Side-chain swaps in a minibinder for a PilT domain protein

The target is a PilT domain protein from Nostocales: MKYLYDTNIFIYYLAGDETVSELFSDAFLNNNYVVISPIIRIELLCFSGLSDDETEVIENLLSQFDSIAISRKVENQTIALKRKHKIKLPDAIIAATALCQEAVVITRNVHDFQCITELKLENPFDDE

The starting minibinder is: HLSPAEAGEQEAFQRAFFRALLTEIDQRIGQLKRVSQEIRDLFPEAKRLFEANDTRRTVFAIQRLLDLIDDAAEEDARRAAQ

Folding the sequences together gives this model.
């Protein structure tokens, strides 16, 4: 399967959350293709109080995933989503990237994306 | 796979990351126009759990706070659009 992890999945993982730990296992990552957006890196590294060492850990984690550039195709899809839905720009870029990649978005916050009916969503916390 | 020293370094990272998250949560709460009683109660509790090294409950409280803050920010935006 092809997946795109939303920023909150990385936050829960970095905080040591057990529910998302399987999504970062070698078994899962070897059997699936996982992509990210530059938005993920920006949002994670904007946290106030991060040290240089903490930043390096986050950068090393993100380096394991293909980061899909915000190409003209992603921009056009983002514009279409923003015109059609009341959705925040970072979420629109993530959704547009996933649509362009035919990827399933993994997120805790499906509510932000539910208006986009063509988008495939999975919440790893639904079974808790 | 982790030696005792590596496990200790990972724990130190998780605590530093929690501190950074709580700082960000504090800033985001400060940007809300309306702060629910649940947020007002849960943020001090999350800080207490963090200081007590109760990792499992700290993660739960932070996850809940992030959800509540996202919902509150969405509501602020919805009301501003009136």
């Amino acid at each position: 399967m092809k997946y795109l992890y939303d920023t909150n999945i990385f936050i829960y993982y970095l905080a040591g959350d057990e529910t998302v730990s399987e999504l970062f296992s070698d078994a899962f990552l070897n059997n699936n293709y996982v992509v990210i957006s530059p938005i993920i890196r920006i949002e994670l590294l904007c946290f106030s109080g991060l040290s240089d060492d903490e930043t390096e850990v986050i950068e090393n984690l993100l380096s394991q995933f293909d980061s899909i550039a915000i190409s003209r195709k992603v921009e056009n899809q983002t514009i279409a989503l923003k015109r059609k839905h009341k959705i925040k720009l970072p979420d629109a870029i993530i959704a547009a990237t996933a649509l362009c990649q035919e990827a399933v978005v993994i997120t805790r916050n499906v509510h932000d994306f539910q208006c986009i009916t063509e988008l495939k969503l999975e919440n790893p916390f639904d079974d808790e | 796979h982790l030696s005792p020293a590596e496990a200790g370094e990972q724990e130190a990272f998780q605590r530093a990351f929690f501190r950074a998250l709580l700082t960000e949560i504090d800033q985001r709460i400060g940007q809300l126009k309306r702060v629910s009683q649940e947020i007002r109660d849960l943020f001090p509790e999350a800080k207490r759990l963090f200081e007590a090294n109760d990792t499992r409950r700290t993660v739960f409280a932070i996850q809940r706070l992030l959800d509540l803050i996202d919902d509150a920010a969405e509501e602020d935006a919805r009301r501003a659009a009136q």

All structures and binding outcomes here come from computation, not measurement.

Q: What does Phe17Ile, in the binder's first helix, do to the starting design?

A: It is predicted to weaken binding greatly. Phe17 rests against the target's Ile11, Leu14 and Ala15, and with isoleucine the binder can no longer be placed reliably. This hydrophobic patch probably needs the reach of the larger ring. The starting design remains the current lead.

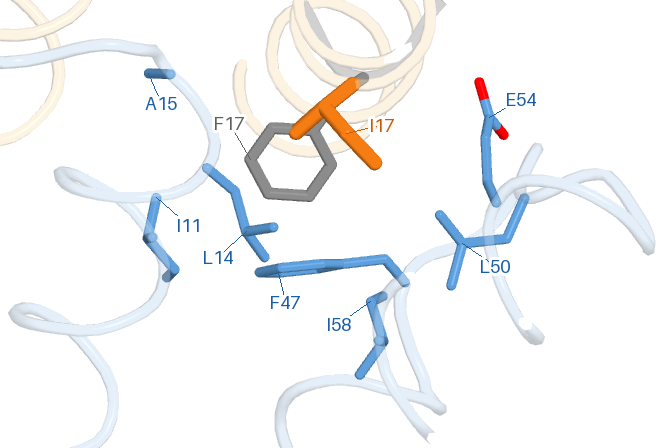
Phe17Ile near target Ile11, Leu14 and Ala15, with the old side chain in gray, the new one in orange and target residues in blue. Dashes in these pictures mark polar contacts in a single prediction; some don't hold up in repeat predictions, and the text doesn't count them.

Q: What about reversing a charge on the same helix with Glu24Lys?

A: Predicted affinity decreases sharply. Glu24 lies against the target's Phe47, while the lysine design yields no trustworthy bound structure. A long, positive side chain may be a poor match for this target loop.

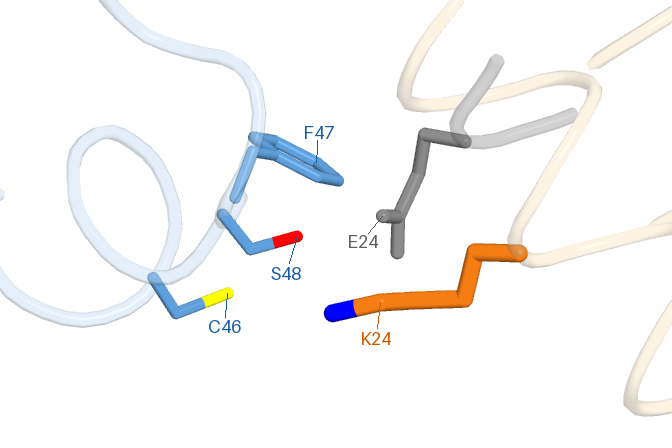
Glu24Lys beside target Cys46, Phe47 and Ser48.

Q: How does Phe13Tyr, also in the first helix, fare?

A: It scores far below the current lead. Phe13 touches the target's Leu14, Glu54 and Val57, and adding a hydroxyl leaves the binder's placement uncertain. That polar group might end up partly buried without a partner.

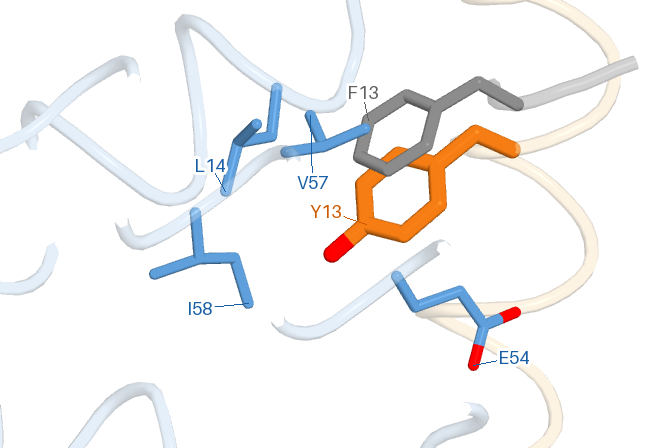
Phe13Tyr near target Leu14, Glu54 and Val57.

Q: What happens when Phe18Ile replaces another ring on that helix?

A: Computed binding goes up by a large margin, and this design becomes the current lead. Both side chains contact the target's Ala15. Elsewhere, binder Arg56 gains a salt bridge to target Glu128, and binder Phe60 now meets target Arg108. The smaller residue may let the binder settle so that its third helix engages better.

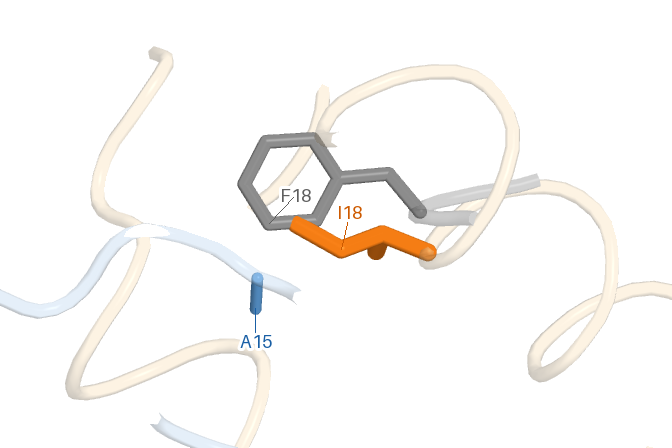
Phe18Ile next to target Ala15.

Q: With Ile18 in place, what does Leu66Val do in the third helix?

A: It is predicted to weaken binding. Leu66 reaches the target's Phe47, whereas valine makes no lasting contact, presumably because it is too short. The salt bridge from binder Arg56 to target Glu128 also disappears. Leucine stays.

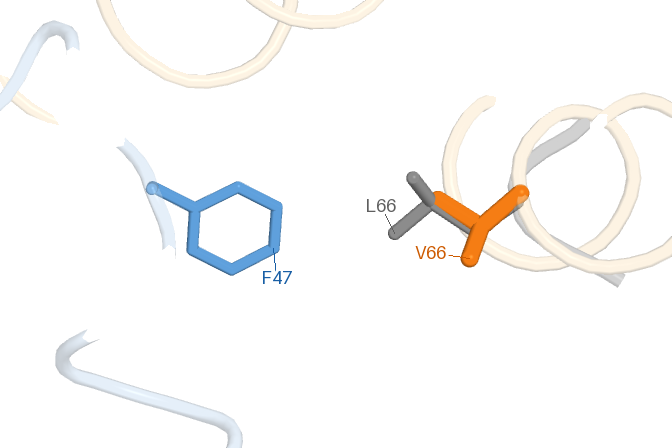
Leu66Val and target Phe47.

Q: How does the first helix take Gln14Ser?

A: Predicted affinity is about the same, so the swap is not kept. Gln14 lies over the target's Ala15 and Gly16. Serine keeps Ala15 and trades the Gly16 contact for a hydrogen bond to the backbone of target Leu14, apparently an even exchange.

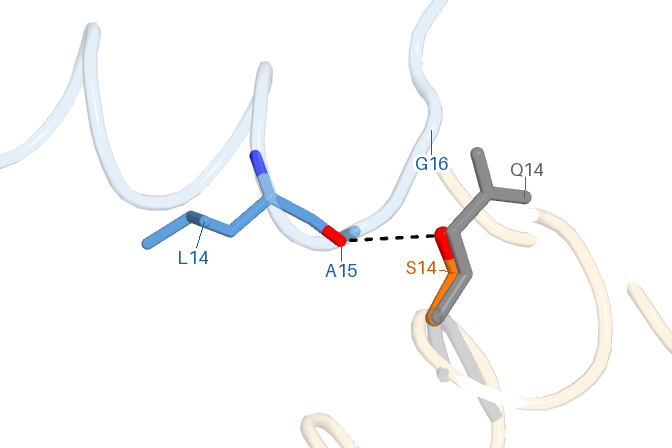
Gln14Ser beside target Leu14, Ala15 and Gly16.

Q: And Gln14Glu, which puts a charge there?

A: It scores level with the current lead, which keeps Gln14. Glutamate has nearly the shape of glutamine and touches the same target residues, Ala15 and Gly16. The position seems tolerant of different polar side chains.

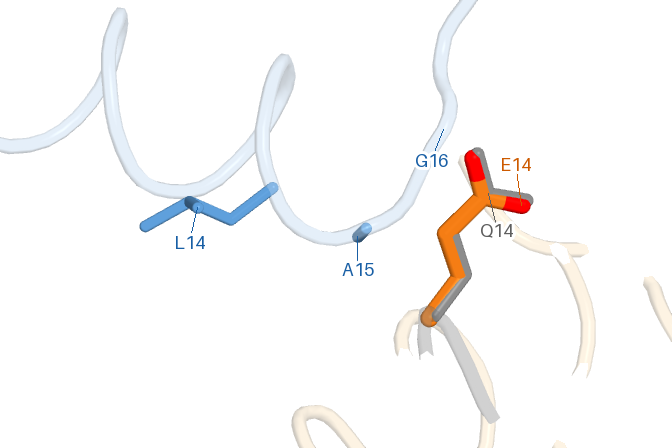
Gln14Glu beside target Leu14, Ala15 and Gly16.

Q: What comes of Phe60Asp, an acid for a ring in the third helix?

A: Predicted affinity increases, and Asp60 joins Ile18 in the current lead. Phenylalanine simply leans on the target's Arg108, but aspartate forms a salt bridge with it and a hydrogen bond to target Tyr12. These polar pairings plausibly explain the gain. Like-charge encounters shift too: binder Asp67 is no longer close to target Asp112, while binder Arg56 comes near target Arg108.

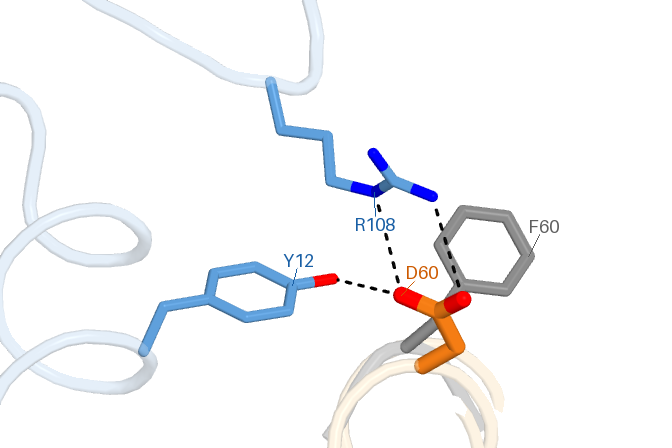
Phe60Asp with target Tyr12 and Arg108.

Q: Does Thr55Ile, earlier in that helix, make a difference?

A: Computed binding is essentially unchanged, and Thr55 stays. Either residue touches the target's Ala15, so the extra hydrophobic surface appears to find no new partner.

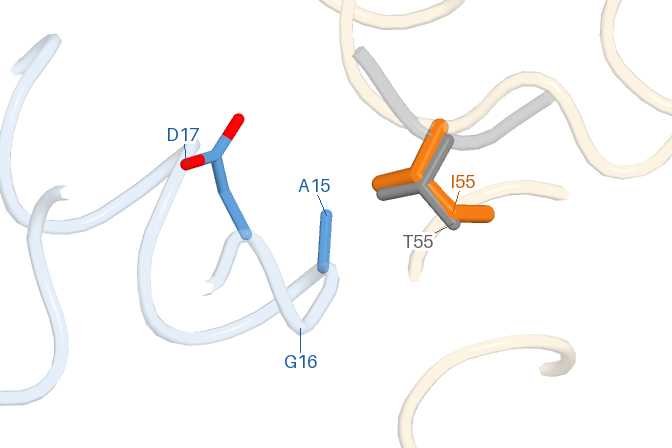
Thr55Ile near target Ala15, Gly16 and Asp17.

Q: What about Arg56Asn, one position along?

A: It scores below the current lead. Arg56 forms salt bridges with the target's Asp17 and Glu128, hydrogen bonds to its Thr19 and lies against its Phe125. Asparagine contacts only Asp17, to which it hydrogen bonds. Being short and neutral, it probably cannot span this acidic site.

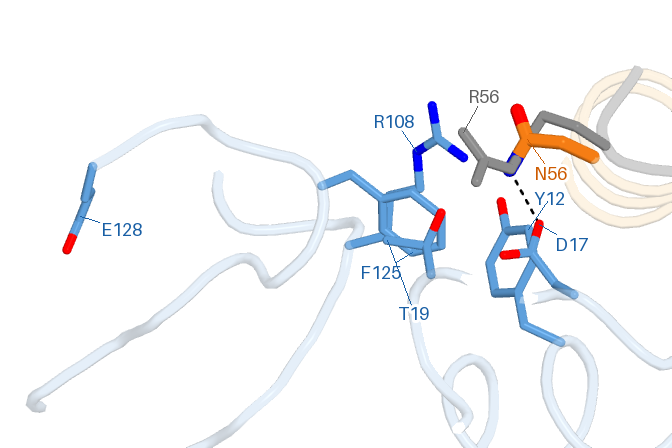
Arg56Asn among target Asp17, Thr19, Phe125 and Glu128.

Q: Back in the first helix, what is the effect of Leu21Met?

A: Predicted affinity holds steady. In the current lead, Leu21 contacts the target's Phe47, and methionine reaches target Ile11 as well. The cost of ordering a more flexible side chain may cancel that gain. Leu21 is retained.

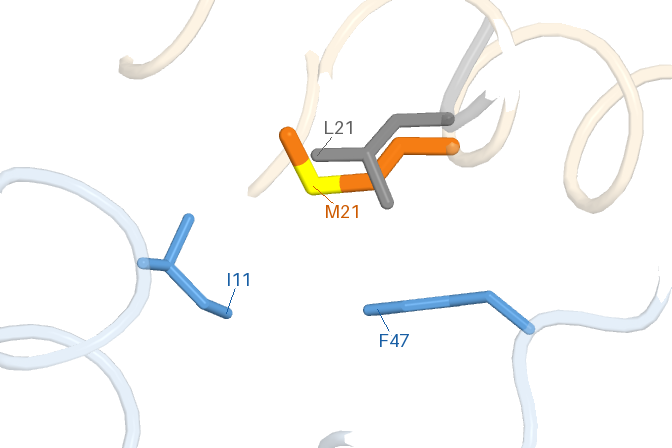
Leu21Met with target Ile11 and Phe47.

Q: How does Ile18Tyr compare with the current lead?

A: Computed binding goes down steeply, so Ile18 stays. Tyrosine still touches the target's Ala15, while binder Ala16 picks up target Glu54 and binder Asp67 moves near the like-charged target Asp112. These contacts alone hardly explain so large a loss. Since phenylalanine also does far worse than isoleucine here, a bulky ring may disturb how the binder sits.

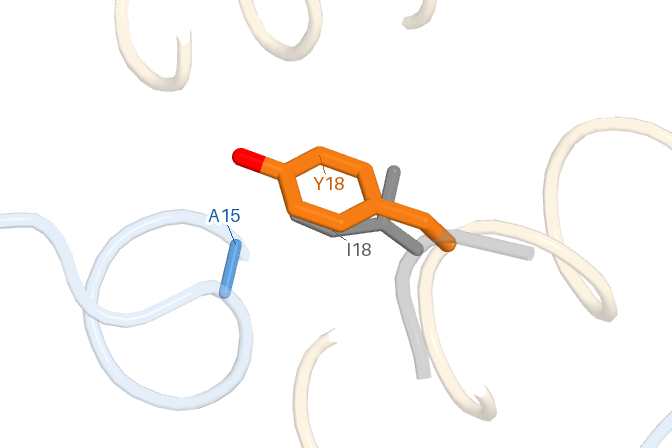
Ile18Tyr next to target Ala15.

Q: What if Arg56Ile puts a hydrophobic residue in the third helix?

A: The swap is predicted to weaken binding severely. Isoleucine remains against the target's Asp17 and Phe125, but the salt bridges and the hydrogen bond to target Thr19 are gone. Together with the milder loss for asparagine, this suggests that polar bonding matters more here than contact alone. Arg56 stays.

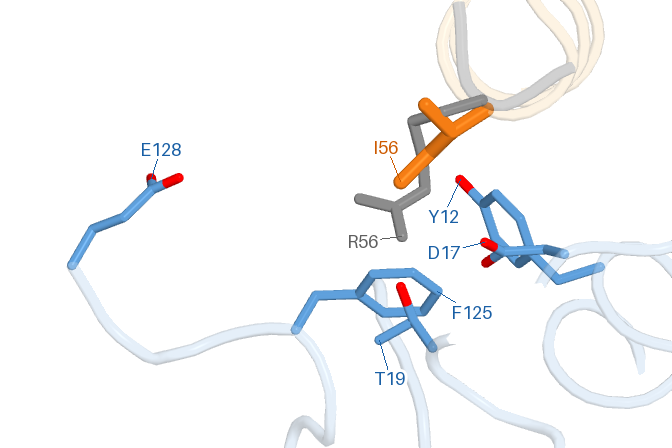
Arg56Ile among target Asp17, Thr19, Phe125 and Glu128.

Q: What does Phe13Arg do in the first helix?

A: It scores about even with the current lead and is not adopted. Arginine gives up the ring's contacts with target Leu14, Glu54 and Val57 and finds no stable replacement. Binder Phe17 gains a backbone hydrogen bond to target Glu54 but loses touch with target Ile58. The contacts do not explain why this is tolerated when tyrosine, in the starting design, is not.

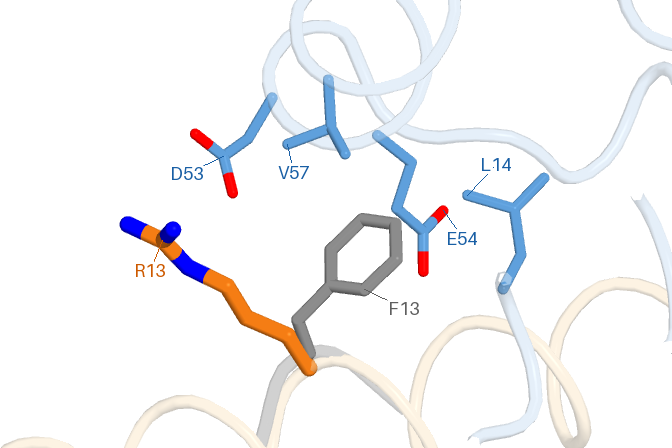
Phe13Arg near target Leu14, Asp53, Glu54 and Val57.

Q: How does shortening an acid on that helix with Glu24Asp turn out?

A: It is predicted to strengthen binding, and Asp24 is carried into the current lead. Both acids rest on the target's Phe47 and hydrogen bond to the backbone and side chain of its Ser48. What is new is a contact between binder Thr23 and target Gly49. The shorter side chain may draw the helix closer to this loop while preserving the same bonds.

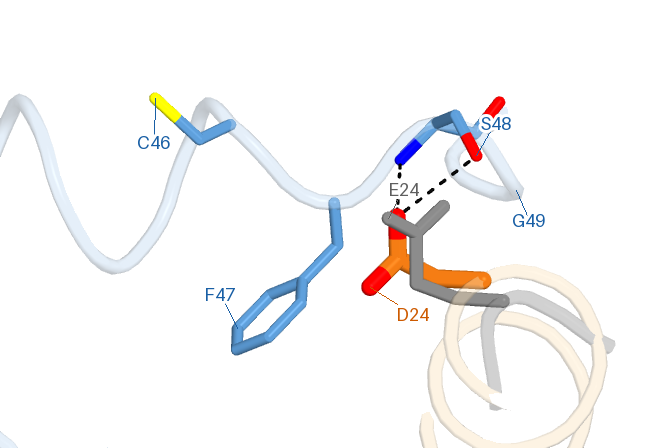
Glu24Asp beside target Phe47, Ser48 and Gly49.

Q: What happens with a larger ring, Phe13Trp?

A: Predicted affinity stays roughly where it is, and Phe13 remains. Tryptophan covers the same target residues, Leu14, Glu54 and Val57. Binder Gln63 loses its contact with target Ile11, and binder Asp67 approaches target Asp112. The added bulk seems to fit without any net benefit.

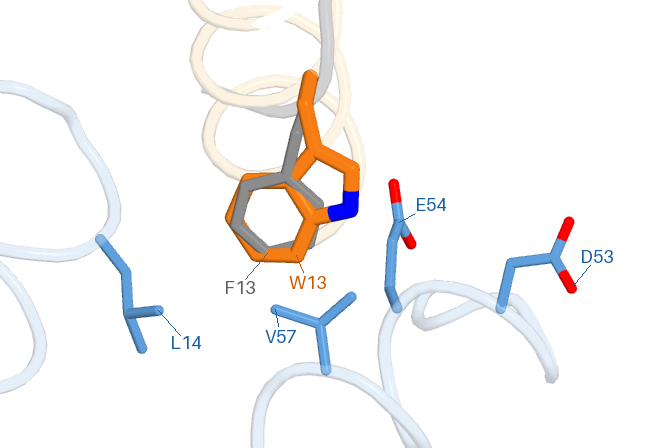
Phe13Trp near target Leu14, Asp53, Glu54 and Val57.

The best design overall is Phe18Ile/Glu24Asp/Phe60Asp, which scores far above the start and has a confidently predicted interface. Its sequence is: HLSPAEAGEQEAFQRAFIRALLTDIDQRIGQLKRVSQEIRDLFPEAKRLFEANDTRRTVDAIQRLLDLIDDAAEEDARRAAQ

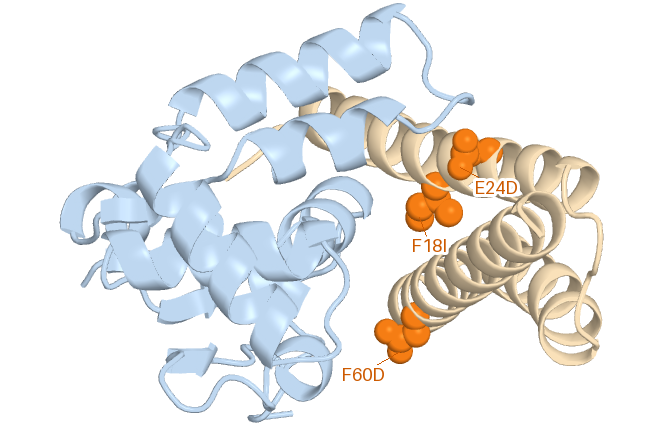
The whole final complex, with the target in pale blue, the binder in pale orange and the Phe18Ile/Glu24Asp/Phe60Asp side chains as orange spheres.

For this target, the predictions favor a hydrophobic core flanked by well-matched polar groups. In the core, binder Phe17 supplies a large ring for the target's Ile11, Leu14, Ala15, Leu50 and Ile58, while binder Leu21 and Leu66 are long enough to reach target Phe47. Binder position 18, facing target Ala15, does best with the compact isoleucine.

Around that core, the predictions favor a short acid at binder position 24 for target Ser48, another at 60 for target Tyr12 and Arg108, and arginine at 56 for target Asp17 and Glu128. Binder positions 14, 21 and 55 accept the alternatives tried, and position 13 accepts arginine or tryptophan, all without predicted gain. The binder choices to avoid are tyrosine at 13, isoleucine at 17, phenylalanine or tyrosine at 18, lysine at 24, a shorter, uncharged residue at 56 and valine at 66.